# Side-chain substitutions in a minibinder against adenine phosphoribosyltransferase

This site on adenine phosphoribosyltransferase poses a mixed chemical problem. Much of it is made of loops, where aromatic and aliphatic side chains lie among charged groups and open backbone, so a binder must cover nonpolar surface without stranding polar atoms. All structures and binding outcomes here are computed, not measured.

Target sequence: MDLKKHILNVKDFPIDGIDFKDVTPLLNDADAFAYVIDEMAKFVIECGANVVVAPEARGFLFASAVAYKSHTRFVLVRKPGKLPREVIDIEYTLEYGTNHQQMHKGDIKPGDKVVIIDDVLATGGTIEAIVKLVEMQEGKVEGVSFLIDLPALHDENLLQEYKVQKLVKY

Starting binder sequence: MTKKEVLRQMFLKMRSKMEAFSFLTDQAIENAIAVFADGAPLNFPDLEDDQADNFSDFLVKYGKAILKQVEKAQAQ

Modelled complex:
Amino acid sequence: MDLKKHILNVKDFPIDGIDFKDVTPLLNDADAFAYVIDEMAKFVIECGANVVVAPEARGFLFASAVAYKSHTRFVLVRKPGKLPREVIDIEYTLEYGTNHQQMHKGDIKPGDKVVIIDDVLATGGTIEAIVKLVEMQEGKVEGVSFLIDLPALHDENLLQEYKVQKLVKY
Amino acid sequence: MTKKEVLRQMFLKMRSKMEAFSFLTDQAIENAIAVFADGAPLNFPDLEDDQADNFSDFLVKYGKAILKQVEKAQAQ
């Protein structure tokens, strides 16, 4: 399936050399959305994972359906103040500031095999933070799956130690 | 131009040209400038939760590209 037909490309915006990717037409196409979920679920199963982990907000849109299709648990990663129970927190430094991500304490169990799902692979900082959250609870990240890869925004060796799925490359 | 001036023009253009970011307030733009110029935390308390989440997600994912374009604009 040609997934690029369902992704709007806003070239040179907000400034020259940046292309914004809008995935909402893909969500609004039943065949395209089902195809993405099926491919991601196959990847989860091939990795031998029993848990899908995704960050808010757009990662949730794919990961919930993938976890259903692959029959895994689904664990959320959210910004501070969004989760109602005791959390584990990771502060990570970006090239341009700091950020925090949180997961409920105990949602990853020792020995859990995790696939991380998100919509776009850009700089990879969010993914690295999620890996740390999983490892702090003695889980193991087996793979990472993205709808969109933006290779101009990361090093070629980013995530090289994991199985990585990229459904669309730009 | 200074780094802050380039960033301000970029976020003002984003607000005016993209419906998805038309919700950006002047304060949210200033907070975003501080993220890239001063290393400030990604925090937008004057935006509604979904708006702040969308903007933060964009900045986290595209921030390195933003910095590269700012540097190019300053060199010109």
């Amino acid at each position: 399936m040609d997934l690029k037909k369902h992704i709007l490309n806003v070239k040179d915006f907000p400034i020259d050399g940046i292309d914004f990717k809008d995935v909402t037409p893909l969500l609004n196409d039943a065949d395209a959305f089902a195809y993405v979920i099926d491919e991601m679920a196959k990847f989860v199963i091939e990795c031998g994972a029993n848990v899908v982990v995704a960050p808010e907000a757009r990662g949730f849109l794919f990961a919930s359906a993938v976890a259903y299709k692959s029959h895994t648990r689904f664990v959320l990663v959210r910004k501070p103040g969004k989760l109602p129970r005791e959390v584990i927190d990771i502060e990570y430094t970006l090239e341009y500031g700091t950020n925090h991500q949180q997961m409920h304490k105990g949602d990853i169990k020792p020995g859990d095999k995790v696939v991380i799902i998100d919509d776009v692979l850009a700089t990879g900082g969010t993914i690295e933070a999620i890996v740390k959250l999983v490892e702090m609870q003695e889980g193991k990240v087996e793979g990472v799956s993205f709808l969109i890869d933006l290779p101009a925004l990361h090093d070629e060796n980013l995530l090289q130690e994991y199985k990585v799925q990229k459904l669309v490359k730009y | 131009m200074t780094k802050k001036e380039v960033l301000r023009q970029m976020f003002l253009k984003m607000r005016s040209k993209m419906e998805a970011f038309s919700f950006l307030t002047d304060q949210a733009i200033e907070n975003a400038i501080a993220v890239f110029a001063d290393g400030a935390p990604l925090n937008f308390p004057d935006l509604e939760d979904d708006q702040a989440d969308n903007f933060s997600d964009f900045l986290v994912k595209y921030g390195k590209a933003i910095l590269k374009q700012v540097e190019k604009a300053q060199a010109q």

Each step modifies the baseline, the best design so far. Substituted positions always belong to the binder.

## 1. A40N + G63V

Loop residue A40 grazes target G97 and T98, while G63 in helix 3 grazes target Y96. Introducing A40N + G63V decreases predicted affinity, and the baseline stands. No reliable pose emerges. One or both positions may lack room for a larger side chain.

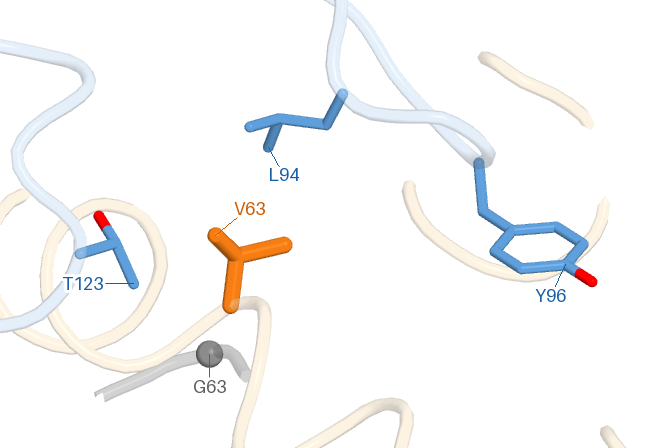
G63V beside target L94, Y96 and T123, with the old residue gray, the new one orange and target residues blue. The close-ups each come from a single predicted structure, whose polar contacts are dashed; the discussion ignores those that don't recur across predictions.

## 2. F58H

F58 in helix 3 rests against target P14. F58H has essentially no effect on predicted binding and is not kept. Histidine meets target F20 instead, plausibly trading one ring contact for a comparable one.

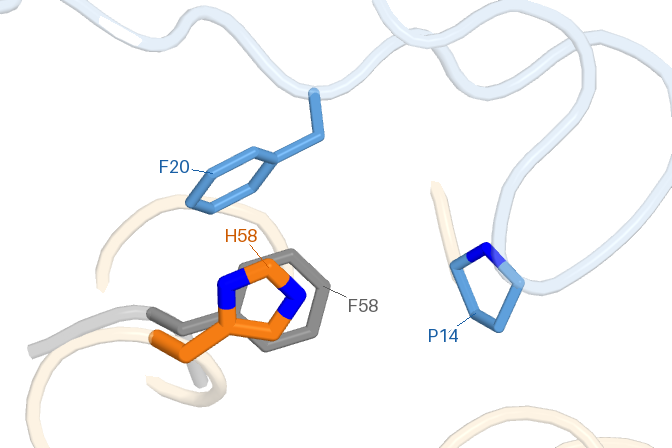
F58H with target P14 and F20.

## 3. D53N + G63F

In helix 3, D53 forms a salt bridge with target K82 near the like-charged E56, and G63 skims target Y96. With D53N + G63F in the binder, computed affinity falls, and both are dropped. The complex cannot be modelled confidently. Lost charge or crowding at position 63 could be responsible.

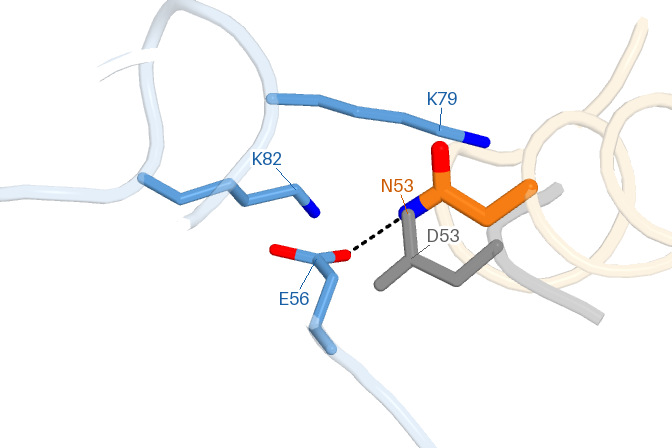
D53N with target E56, K79 and K82.

## 4. G39Q

Loop residue G39 lightly touches target G97 and T98. For G39Q, the predicted direction of binding is downward, so glycine stays. The variant has no dependable pose; the loop may need glycine's small size or backbone freedom.

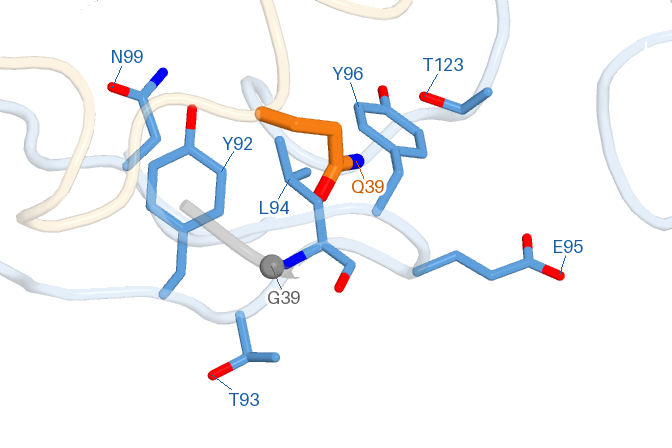
G39Q, overlaid on the baseline's pose, with target Y92 to Y96, N99 and T123.

## 5. V35L + K64R

V35 in helix 2 contacts target Y96, while K64 in helix 3 only brushes target E95, Y96, T123, L153 and D155. In this model, V35L + K64R appears to make a better binder, which becomes the baseline.

L35 covers target Y96 and G97. R64 forms salt bridges with target E95 and D155 and lies against L153 and H154. Elsewhere, binder A20, F58 and V60 gain contacts with target F13, I18 and L94, respectively. Leucine's reach and arginine's broad charged group may both help, but this step does not separate them.

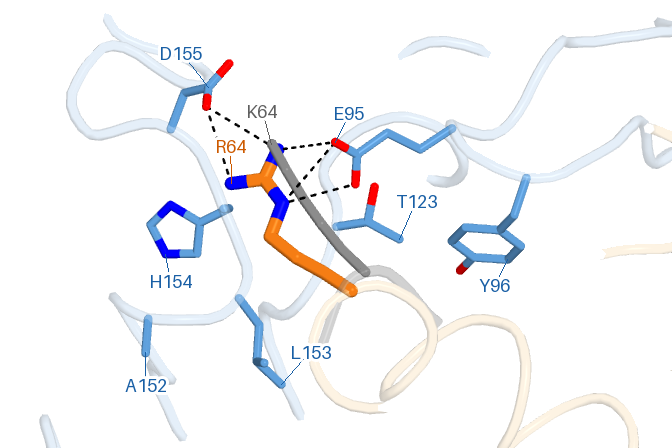
K64R with target E95, L153, H154, D155 and neighbors.

## 6. D53Y + Q69R

D53 now pairs with target K79 and K82, and Q69, further along helix 3, touches target G17. D53Y + Q69R pushes predicted binding sharply downward and is rejected. No trustworthy pose results. Removing an acid beside the lysines is a plausible cost, though either bulky newcomer could also fit poorly.

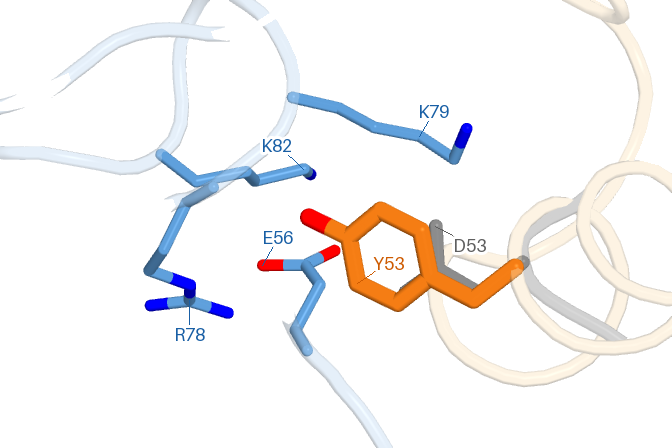
D53Y with target E56, R78, K79 and K82.

## 7. D53W + V60W

D53 holds the same lysines, while V60 in helix 3 contacts target L94 and makes a backbone hydrogen bond to target Y96. Introducing D53W + V60W lowers expected affinity, leaving the baseline in place. The binding geometry is uncertain, so lost charge pairing and crowding by tryptophan remain conjectures.

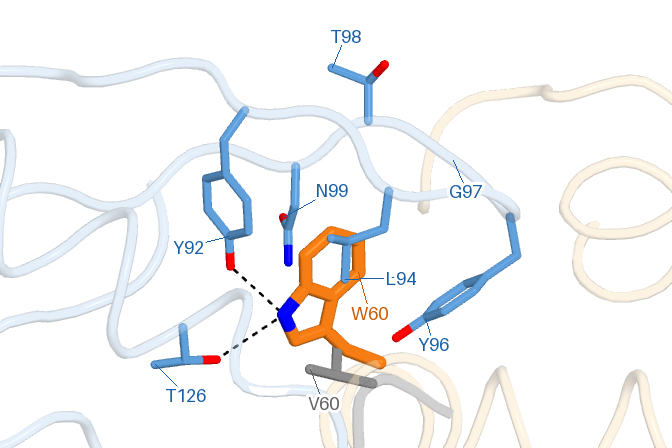
V60W with target L94, Y96 and surrounding residues.

## 8. Q69H

Q69 sits against target G17. Q69H weakens predicted binding and is discarded. H69 contacts target I15, while binder F58 and I66 lose contact with it, suggesting that the ring displaces useful nonpolar packing.

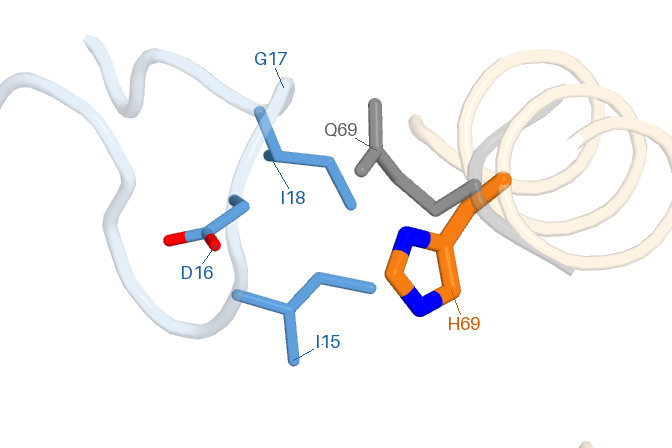
Q69H with target I15, D16, G17 and I18.

## 9. L35V + D53E

L35 covers target Y96 and G97, and D53 bridges target K79 and K82. When the binder carries L35V + D53E, modelled affinity falls, and neither is retained. V35 keeps only Y96, while E53 loses the salt bridges and presses against the like-charged target E56. The acid's length probably matters, although the shorter residue at 35 may share the cost.

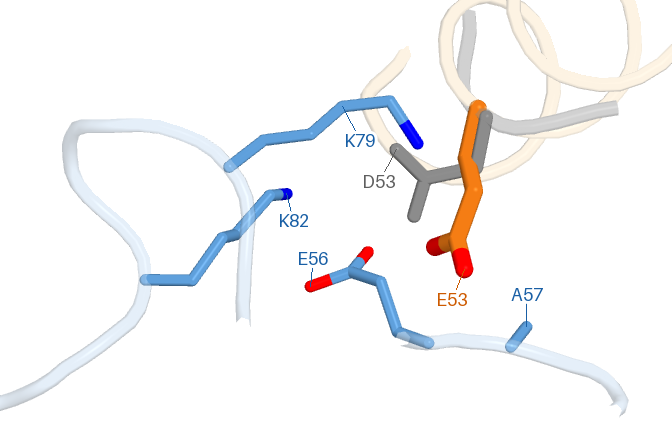
D53E with target E56, A57, K79 and K82.

## 10. L35F + Q69E

L35 lies on target Y96 and G97, and Q69 on target G17. For L35F + Q69E, predicted binding shows no clear direction, so the baseline stays.

F35 additionally reaches target T98, and E69 keeps G17. Binder D57 switches its salt bridge from target R58 to K79, and binder R64 gains a hydrogen bond to the target H154 backbone. However, binder L42 leaves target N99, and binder L59 loses its backbone hydrogen bond to target Y96. Gains and losses may cancel.

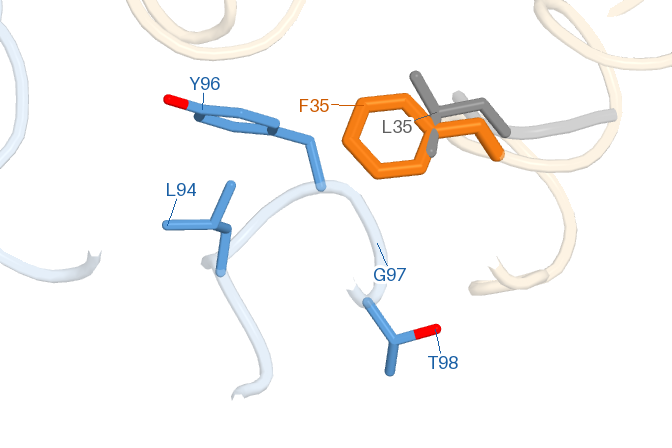
L35F with target L94, Y96, G97 and T98.

## 11. K13H

K13 in helix 1 forms a salt bridge with target D16. In this model, K13H appears to leave the design worse at binding, so lysine stays. H13 makes no persistent contact, and binder I66 loses target I15. Shorter and mostly neutral, histidine is probably a poor partner for the aspartate.

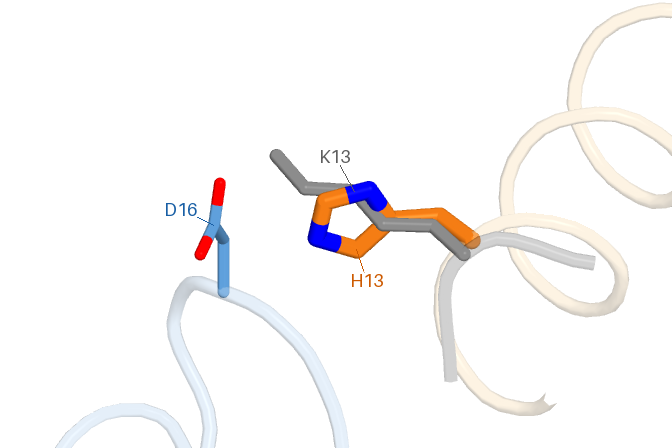
K13H with target D16.

## 12. P41E + K68Q

Loop residue P41 grazes target T98, and K68 in helix 3 hydrogen-bonds to the target A152 backbone. P41E + K68Q pushes predicted binding upward, and both are carried forward.

E41 lies against target H100, Q68 only skims target A152 and L153, and binder Q69 gains target I18. New packing, or a loop freed from proline, may outweigh the lost hydrogen bond; neither substitution is tested alone.

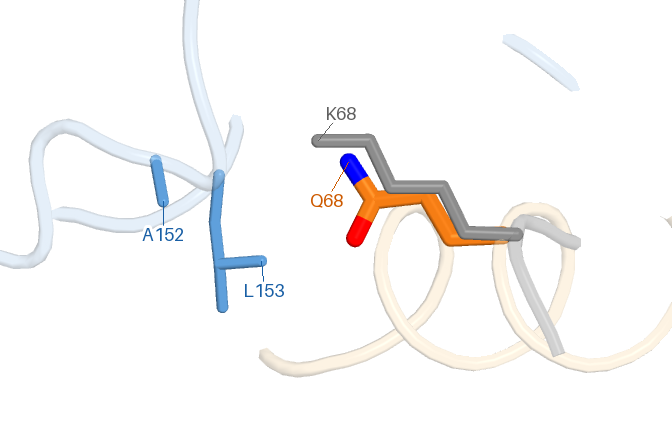
K68Q with target A152 and L153.

## 13. R64K

R64 pairs with target E95 and D155 and touches L153 and H154. Introducing R64K leaves computed affinity about unchanged, and the baseline keeps arginine. K64 retains only L153, while binder L67 and Q69 lose target E95 and I18, respectively. These losses do not explain the even result, which cautions against crediting arginine for step 5.

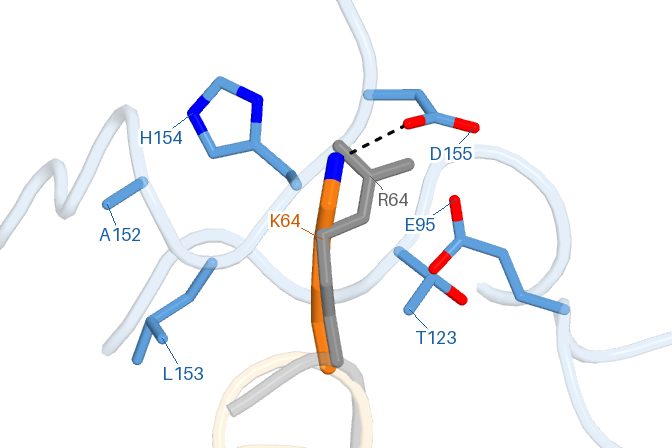
R64K with target E95, T123 and A152 to D155.

## 14. L35F + L42P

L35 contacts target Y96 and G97. Loop residue L42 touches target N99 and shares a backbone hydrogen bond with target T98. L35F + L42P has no appreciable effect on modelled binding and is not adopted.

Both positions keep their packing, but proline, lacking an amide hydrogen, loses the bond. Target T98 instead engages the binder's G39 backbone and E41, which also nears the like-charged target E91. Binder D53, L59 and Y62 lose polar links to target K79, Y96 and K21, respectively. The rearranged loop may compensate.

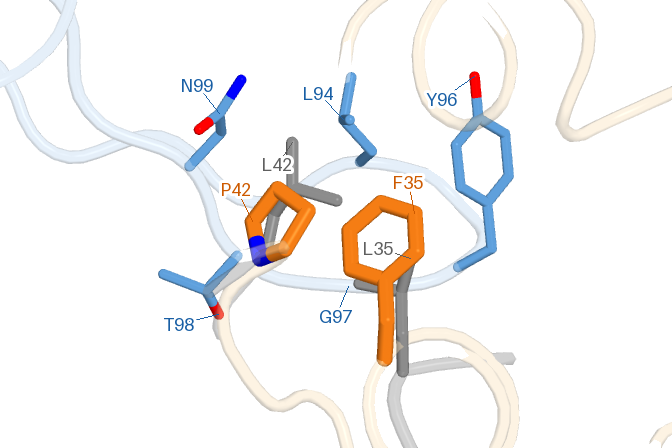
L35F + L42P with target L94 and Y96 to N99.

## 15. M18H

Loop residue M18 rests on target F13 and P14. With M18H in the binder, predicted affinity rises, giving a new baseline. H18 preserves that packing and adds a hydrogen bond to the P14 backbone, the likely source of the gain. Binder K61 also gains target A122, while binder E41 loses target H100.

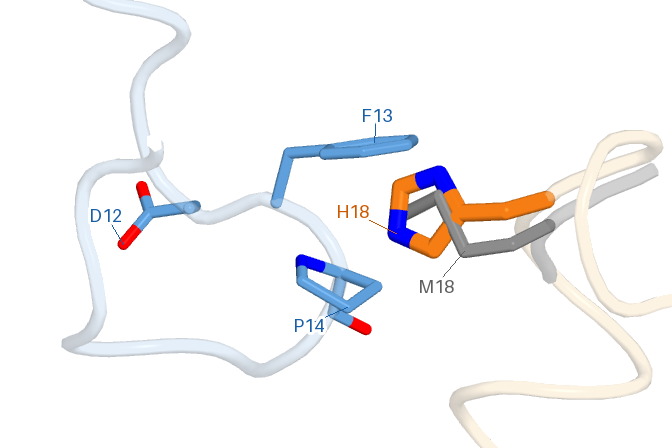
M18H with target D12, F13 and P14.

## The best design and what the target favors

The best design carries M18H + V35L + P41E + K64R + K68Q. Its interface is confidently modelled, and its predicted binding is far better than that of the start.

Final sequence: MTKKEVLRQMFLKMRSKHEAFSFLTDQAIENAIALFADGAELNFPDLEDDQADNFSDFLVKYGRAILQQVEKAQAQ

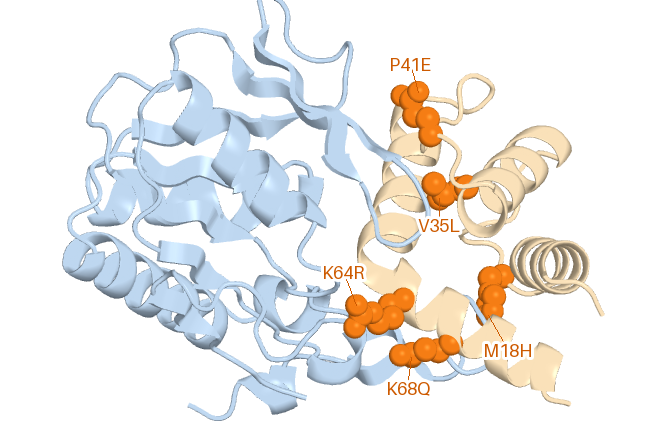
The final complex, with the target pale blue, the binder pale orange and side chains that differ from the start as orange spheres.

The predictions favor nonpolar cover for target F13, P14, I15 and I18, supplied by binder M10, M14, F21, F58, Y62 and I66, with histidine at 18 combining packing and a hydrogen bond. Around target Y96, they favor hydrophobic binder residues at 35, 36, 60 and 67, with leucine or possibly phenylalanine at 35. The binder backbone at 40 and 42 pairs with target T98.

The preferred charges are lysine at 13 for target D16 and probably aspartate at 53 for target K79 and K82. Binder K61 pairs with target D118 and D119 but is never varied, and position 64 accepts arginine or lysine.

The predictions disfavor histidine at 13 or 69 and glutamine at 39. Replacing binder D53 or enlarging positions 40, 60 or 63 also looks unfavorable, though that evidence comes only from paired substitutions.